Side-chain swaps in a minibinder against argininosuccinate lyase

A tryptophan set in an aspartate-rich loop is the landmark of this site on argininosuccinate lyase from Acidobacteriota. All structures and binding outcomes described here were predicted by computation, and none was measured.

Target sequence: MRSIIKMALMALLTAGIFYLPGVTTAEVSAQAAQDFTVVNKTGIEIYALYVSPNTSDDWGDDILGADTLANNDELDIVFDRKEKATYWDIRIEDKDGNYIEWDKFNLRKISKITLFYKNRKPTAVVE

Starting minibinder, 63 residues: PPKKRYEDAEPNEQGISARYPPEPTEEDRAHLAERDRRRALRALGLLPSKNPQARAPRSARQQ

Predicted complex (target, then binder):
């Protein structure tokens, strides 16, 4: 597949003052309304991450592949533009298969989810 | 894995519920084994990388 070097030169004052030499086939926005950032503040290294519509009875595939999401790291979750579901669930697993699940995020209103886990109590803060 | 529905989960003010199950089941252990096998195959390049339709690395997604 074509691999295009994207250069989006952004300064606070990019409004037309200087032309920017750029290879900008920047994908302006394939972003679906449900796109969000997940932030791992659980203290757990996440080995598997699932994001699934609330209406589905299956978590689907782990979206981390062979990667992990370390504590204090974040990840952008990008949806297919055809996706229309509003409410979504999240599951995380640690290395040993322990898991935590959250239900019913309104991803049409939420752009960032920060996951916490302390004293066996999972919580989430949404923005 | 199949979702479990937890009737006793306590939602927050935005209707979001969270749960940490008390003990792993045999189904949970079988899932872990399958997950780890798939991760190992992906690390070796023997299982196709899934197009991450619901994720991106920290950097912006490209075409």
């Amino acid at each position: 597949m074509r691999s295009i070097i994207k250069m989006a030169l952004m300064a606070l004052l990019t409004a037309g003052i200087f032309y920017l030499p750029g290879v900008t086939t920047a994908e302006v926005s394939a972003q679906a309304a449900q796109d969000f950032t997940v932030v791992n503040k659980t203290g757990i290294e996440i080995y598997a991450l699932y994001v699934s519509p609330n209406t589905s009875d299956d978590w689907g595939d782990d979206i981390l592949g062979a990667d992990t999401l370390a504590n204090n790291d974040e990840l952008d979750i990008v949806f297919d533009r055809k996706e229309k579901a509003t409410y979504w669930d999240i599951r995380i697993e640690d290395k040993d298969g322990n898991y935590i699940e959250w239900d019913k995020f309104n991803l049409r209103k939420i752009s960032k989810i920060t996951l916490f886990y302390k004293n066996r109590k999972p919580t989430a803060v949404v923005e | 894995p199949p979702k479990k529905r937890y009737e006793d989960a306590e939602p927050n003010e935005q209707g979001i519920s969270a749960r940490y199950p008390p003990e792993p089941t045999e189904e949970d252990r079988a899932h872990l084994a399958e997950r780890d096998r798939r991760r190992a195959l992906r690390a070796l390049g023997l299982l196709p990388s899934k197009n991450p339709q619901a994720r991106a690395p920290r950097s912006a997604r490209q075409q």

The binder's N-terminus lay against that tryptophan, target Trp59, while its first strand paired with a target strand and its helix crossed target Glu93. Each design was compared with the reference, the best sequence up to that point. Residues belong to the binder unless assigned to the target.

1. The swaps p.Pro2Ala/p.Arg35Ile replaced a proline that grazed the target's tryptophan loop and a helix arginine that salt-bridged target Glu93 and hydrogen-bonded to the backbone of target Asp94 and Lys95. Predicted binding was weaker. No reliable pose emerged; losing the arginine's polar contacts was the likelier cause, although the swaps were not separated.

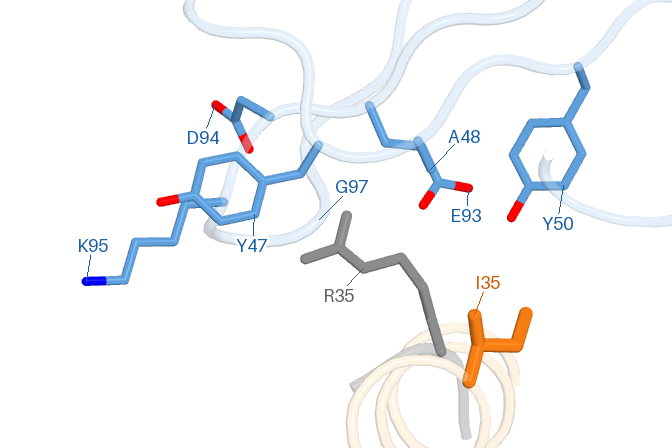
The p.Arg35Ile swap overlaid on the reference pose, with the old side chain gray, the new one orange, and target residues including Glu93, Asp94 and Lys95 blue. These views use one predicted model apiece and draw its polar contacts as dashes; the description keeps to bonds found in a majority of the models.

2. In p.Pro1Tyr, the outgoing proline had rested on target Tyr50 and Trp59, sharing a backbone hydrogen bond with the latter. Predicted binding hardly changed, and the reference stayed. Tyr1 kept that bond and met target Arg91, while new contacts along the binder's tail brought no evident benefit.

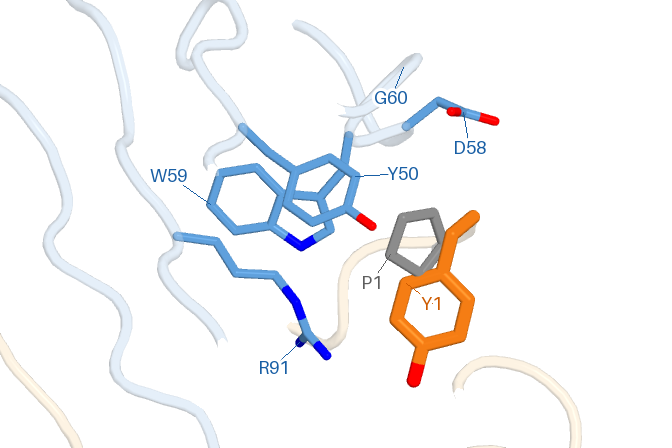
The p.Pro1Tyr swap beside target Tyr50, Trp59 and Arg91.

3. The pair p.Pro1Asp/p.Pro57Asp changed the same proline and another that brushed target Leu75 and Asp76. Predicted binding was again similar, so neither was kept. Asp57 gained a backbone bond to target Asp76, and Asp1 preserved the one to target Trp59, perhaps explaining why position 1 tolerated such different side chains.

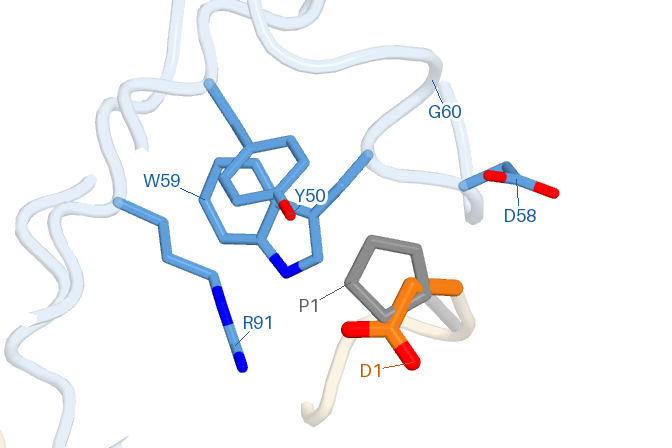
The p.Pro1Asp swap near target Asp58 and Trp59.

4. Before p.Arg19His/p.Tyr20Met/p.Ser59Ala, strand residue Arg19 paired with the backbone of target Glu101, Tyr20 lay on target Ile100 and Arg120, and Ser59 had no stable partner. Stronger predicted binding made this the reference. His19 kept the pairing, and Met20 additionally reached target Tyr117. Flexible methionine may have fitted this largely hydrophobic patch better, but its contribution was not isolated.

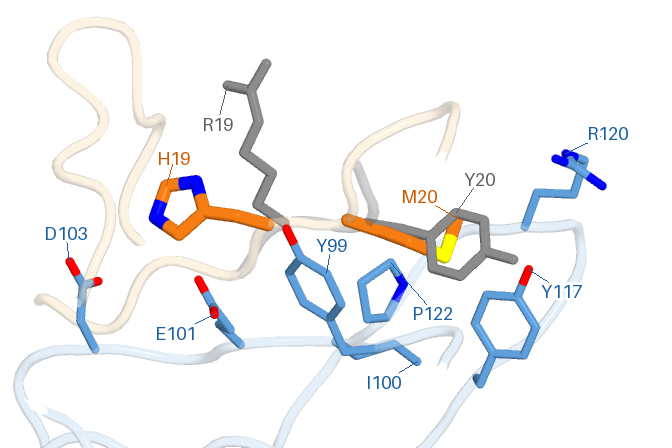
The p.Arg19His/p.Tyr20Met swaps with target Ile100, Glu101, Tyr117 and Arg120.

5. The swap p.Arg42Gln altered a helix residue lying against target Gly65. Predicted binding strengthened, and the swap was carried forward. Glutamine made the same contact, leaving the gain unexplained.

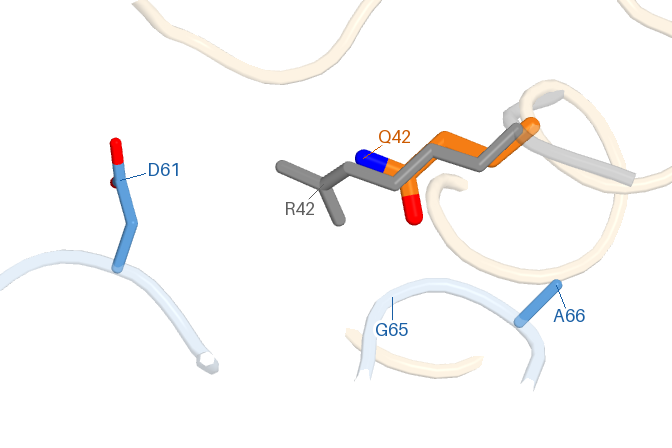
The p.Arg42Gln swap near target Asp61, Gly65 and Ala66.

6. Next came p.Lys3Trp/p.His19Tyr/p.Arg55Lys. Lys3 had lain along the target's tryptophan loop, hydrogen-bonding to it and salt-bridging target Asp89; His19 bonded to target Glu101 and Asp103, and Arg55 skimmed target Glu83. Predicted binding was much weaker. The pose shifted, Trp3 and Lys55 found no lasting partners, and Pro1 left target Tyr50 and Trp59. Tyr19 kept only its backbone pairing. Plausibly, a bulky neutral ring could not replace lysine's slender chain and charged tip.

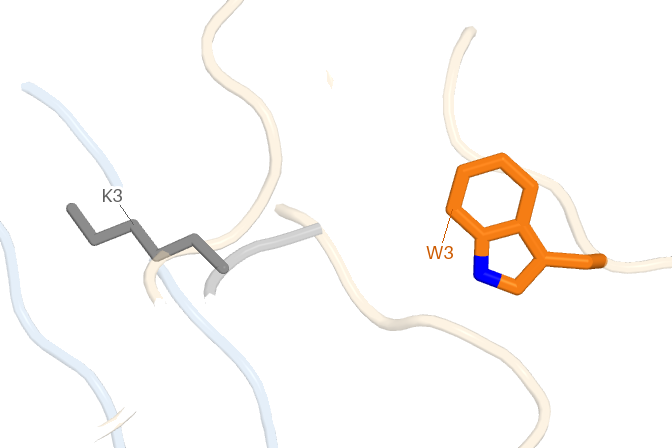
The p.Lys3Trp swap, with the old binder overlaid on the new pose and no target residue within drawing range.

7. Alone, p.Arg35Phe removed the arginine linking the helix to target Glu93, Asp94 and Lys95. Far weaker predicted binding followed, and the binder could not be placed with confidence. Like isoleucine, phenylalanine offers neither charge nor side-chain hydrogen bonds, which this position apparently needed.

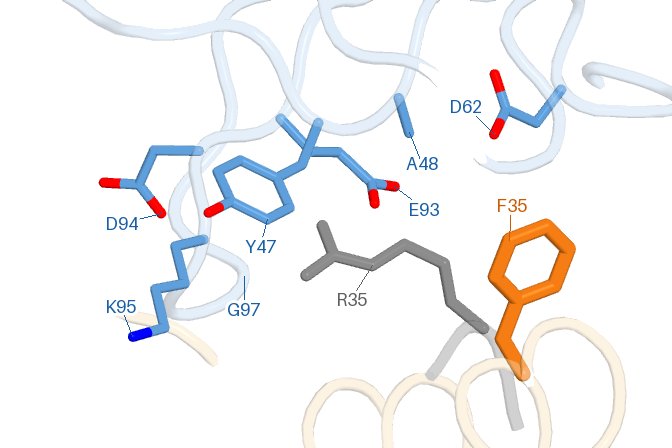
The p.Arg35Phe swap overlaid on the reference pose near target Glu93, Asp94 and Lys95.

8. With p.Ala18Val, a strand residue facing target Trp102 and Pro122 was enlarged. Predicted binding held level, and alanine stayed. Valine touched the same pair, suggesting room for extra bulk but no reward for it.

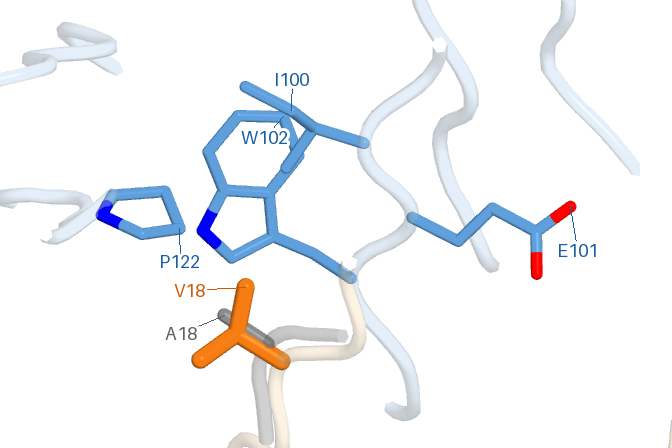
The p.Ala18Val swap against target Trp102 and Pro122.

9. The swaps p.Pro24Leu/p.Ala60Thr changed an unengaged loop proline and a second-strand alanine paired with the backbone of target Asp76. Binding was predicted to be stronger, and both entered the reference. Leu24 settled on target Gly97 and Tyr99, while Thr60 maintained the pairing. Added nonpolar packing, threonine's preference for strands, or both may have helped.

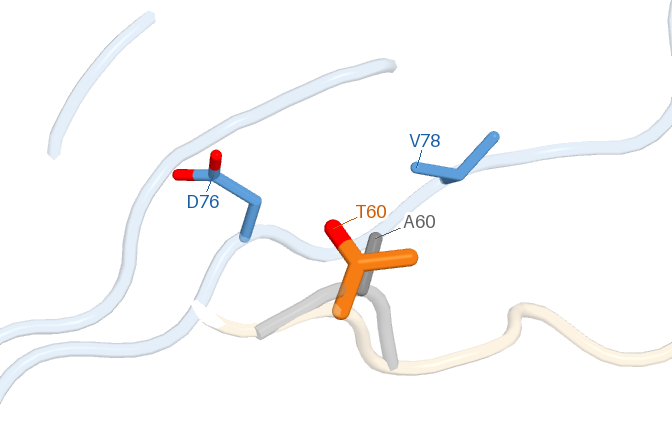
The p.Ala60Thr swap beside target Asp76 and Val78.

10. In the loop preceding the second strand, p.Lys50Arg/p.Gln53Ser replaced a lysine that just reached target Asp61 and a glutamine without a regular partner. This design became the reference, with stronger predicted binding. Arg50 only grazed target Asp80, and Ser53 remained free. The benefit may have been indirect, since Pro57 now met target Ile63 and Arg58 met target Asp80.

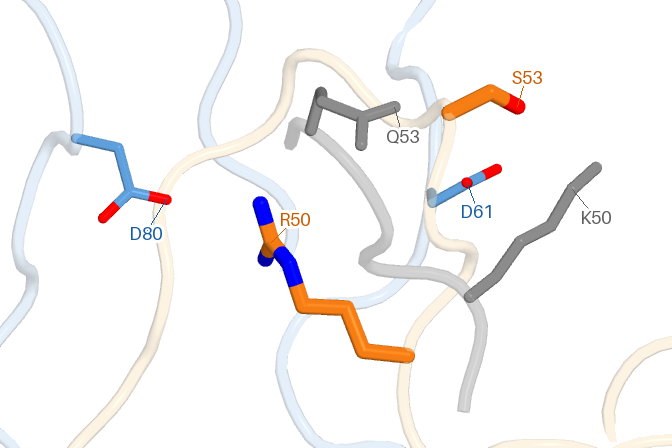
The p.Lys50Arg/p.Gln53Ser swaps with target Asp61 and Asp80.

11. The design p.Lys4Met/p.Arg55Ser/p.Arg61Tyr exchanged three basic loop residues, which had bonded respectively to target Tyr99, Glu83 and the Thr68 backbone. Predicted binding weakened sharply. Met4 and Ser55 were disengaged, Tyr61 lay on target Asp67 and Leu75, and Arg5 lost its salt bridge to target Asp57. Removing three positive charges probably suited this acidic surface poorly.

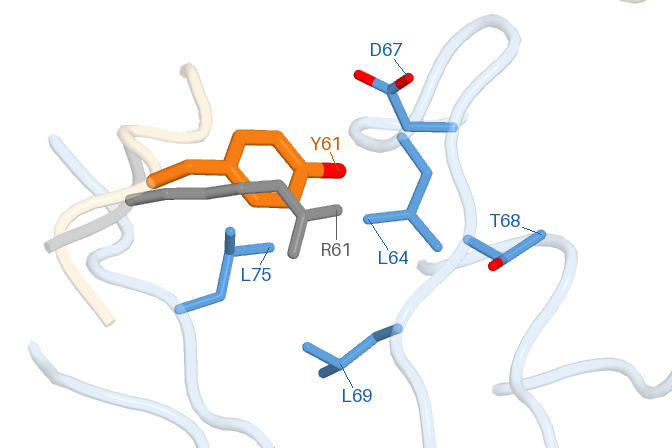
The p.Arg61Tyr swap near target Asp67, Thr68 and Leu75.

12. Before p.Ser17Thr/p.Leu32Ala/p.Gln42Arg, Ser17 paired with target Asp103, Leu32 covered target Asp96 and Gly97, and Gln42 touched target Gly65. The result was weaker predicted binding. Thr17 and Arg42 kept those contacts, but Ala32 scarcely reached target Gly97. Reduced helix packing and reversal of the favorable swap in design 5 could both have contributed.

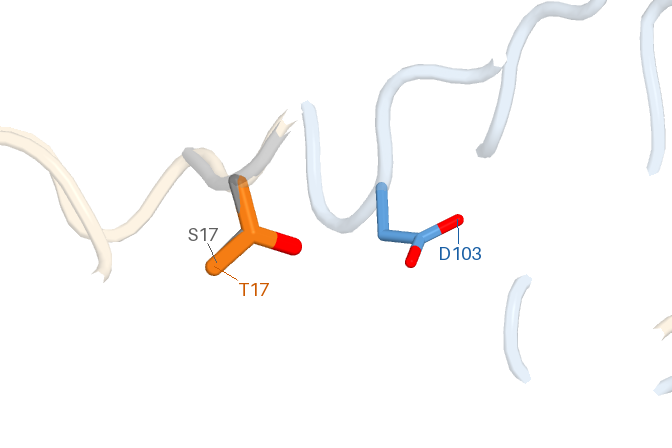
The p.Ser17Thr swap beside target Asp103.

13. The swaps p.His19Tyr/p.Asp28Val/p.Ala54Tyr replaced the histidine bonded to target Glu101 and Asp103, a helix aspartate hydrogen-bonded to target Tyr99, and a loop alanine against target Asp61. Predicted binding was far weaker, with no dependable pose. Lost hydrogen bonds or crowding by tyrosine were possible causes that could not be told apart.

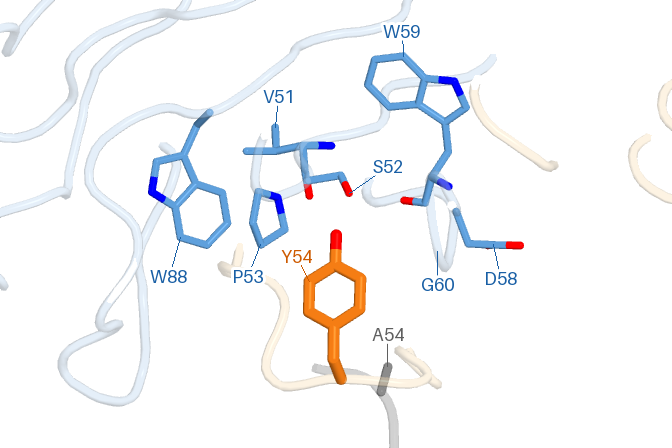
The p.Ala54Tyr swap overlaid on the reference pose near target Pro53, Trp59 and Trp88.

14. In p.Pro1Ser/p.Lys3Asp/p.Ile16Tyr, two residues on the target's tryptophan loop changed alongside an isoleucine resting on target Trp102 and Phe105. Predicted binding came out weaker. Ser1 and Tyr16 made new hydrogen bonds, but Asp3 lost the lysine's network and sat near target Glu101. That loss and the like-charge repulsion probably outweighed the gains.

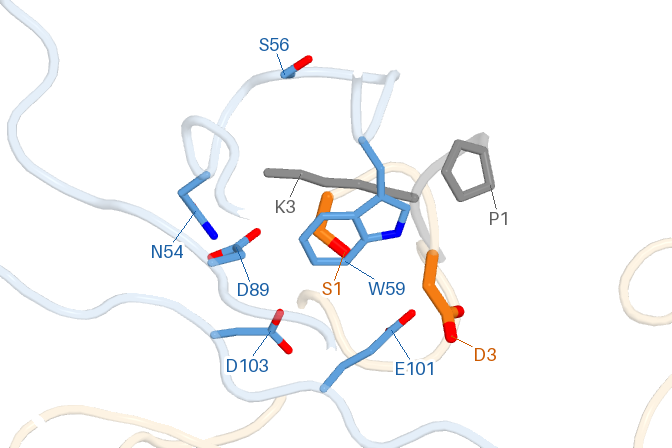
The p.Pro1Ser/p.Lys3Asp swaps near target Trp59, Asp89 and Glu101, with the old binder overlaid on the new pose.

15. The single swap p.Thr60Leu altered the strand residue paired with target Asp76. It weakened predicted binding. Leu60 retained the pairing and added contact with target Val78, but Arg58 lost its packing against target Asp80. Threonine, branched next to the backbone, may have supported the strand's shape better.

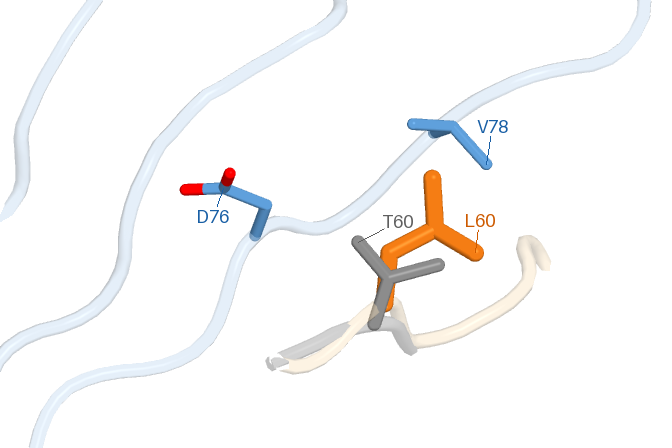
The p.Thr60Leu swap beside target Asp76 and Val78.

16. The pair p.Lys3Tyr/p.Arg55Glu replaced residues salt-bridged to target Asp89 and Glu83, respectively. Much weaker predicted binding left the reference unchanged. Tyr3 touched only target Arg91, Glu55 had no steady partner, and Pro1 lost its backbone bond to target Trp59. The N-terminus again appeared to depend on Lys3.

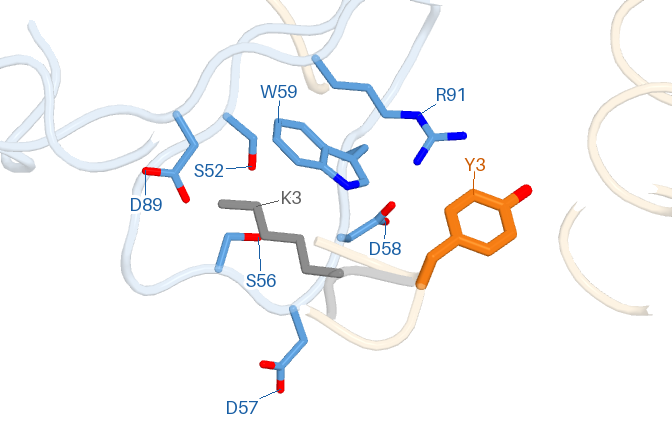
The p.Lys3Tyr swap with target Asp57, Trp59, Asp89 and Arg91.

The best overall was design 10, carrying p.Arg19His/p.Tyr20Met/p.Pro24Leu/p.Arg42Gln/p.Lys50Arg/p.Gln53Ser/p.Ser59Ala/p.Ala60Thr. Its interface was confidently modelled, and its predicted binding was far stronger than that of the start.

Final sequence: PPKKRYEDAEPNEQGISAHMPPELTEEDRAHLAERDRRRALQALGLLPSRNPSARAPRATRQQ

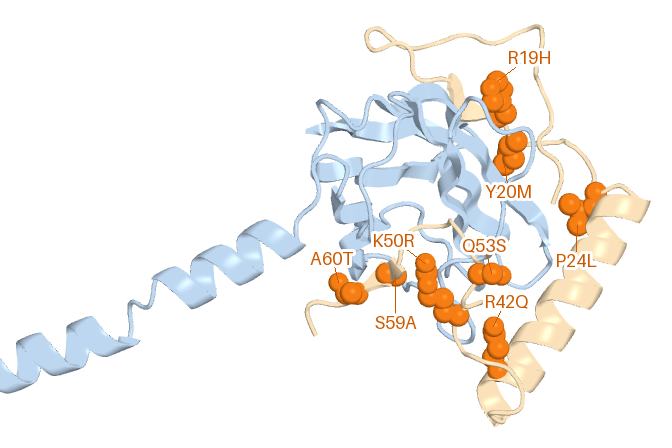
The final complex, with the target pale blue, the binder pale orange and side chains differing from the start as orange spheres.

The predictions favored a binder that met this acidic target with well-placed positive charges: Arg35 at target Glu93, and Lys3 running along the tryptophan loop to target Asp89. Arg35 was tested alone, whereas Lys3 was only replaced alongside other swaps, always unfavorably. Two strands supplied backbone pairing, positions 17 and 19 with target Asp103 and Glu101, and positions 58 and 60 with target Val78 and Asp76.

Around these anchors, the favored designs placed nonpolar side chains at 20, 24 and 32, over target Ile100, Tyr99 and Gly97, although that evidence came from combined swaps. Single swaps favored glutamine over arginine at 42 and threonine over leucine at 60, while positions 1 and 18 tolerated some change. The predictions argued against hydrophobic residues at 35, aromatic or acidic residues at 3, and stripping several basic residues from the loops at once.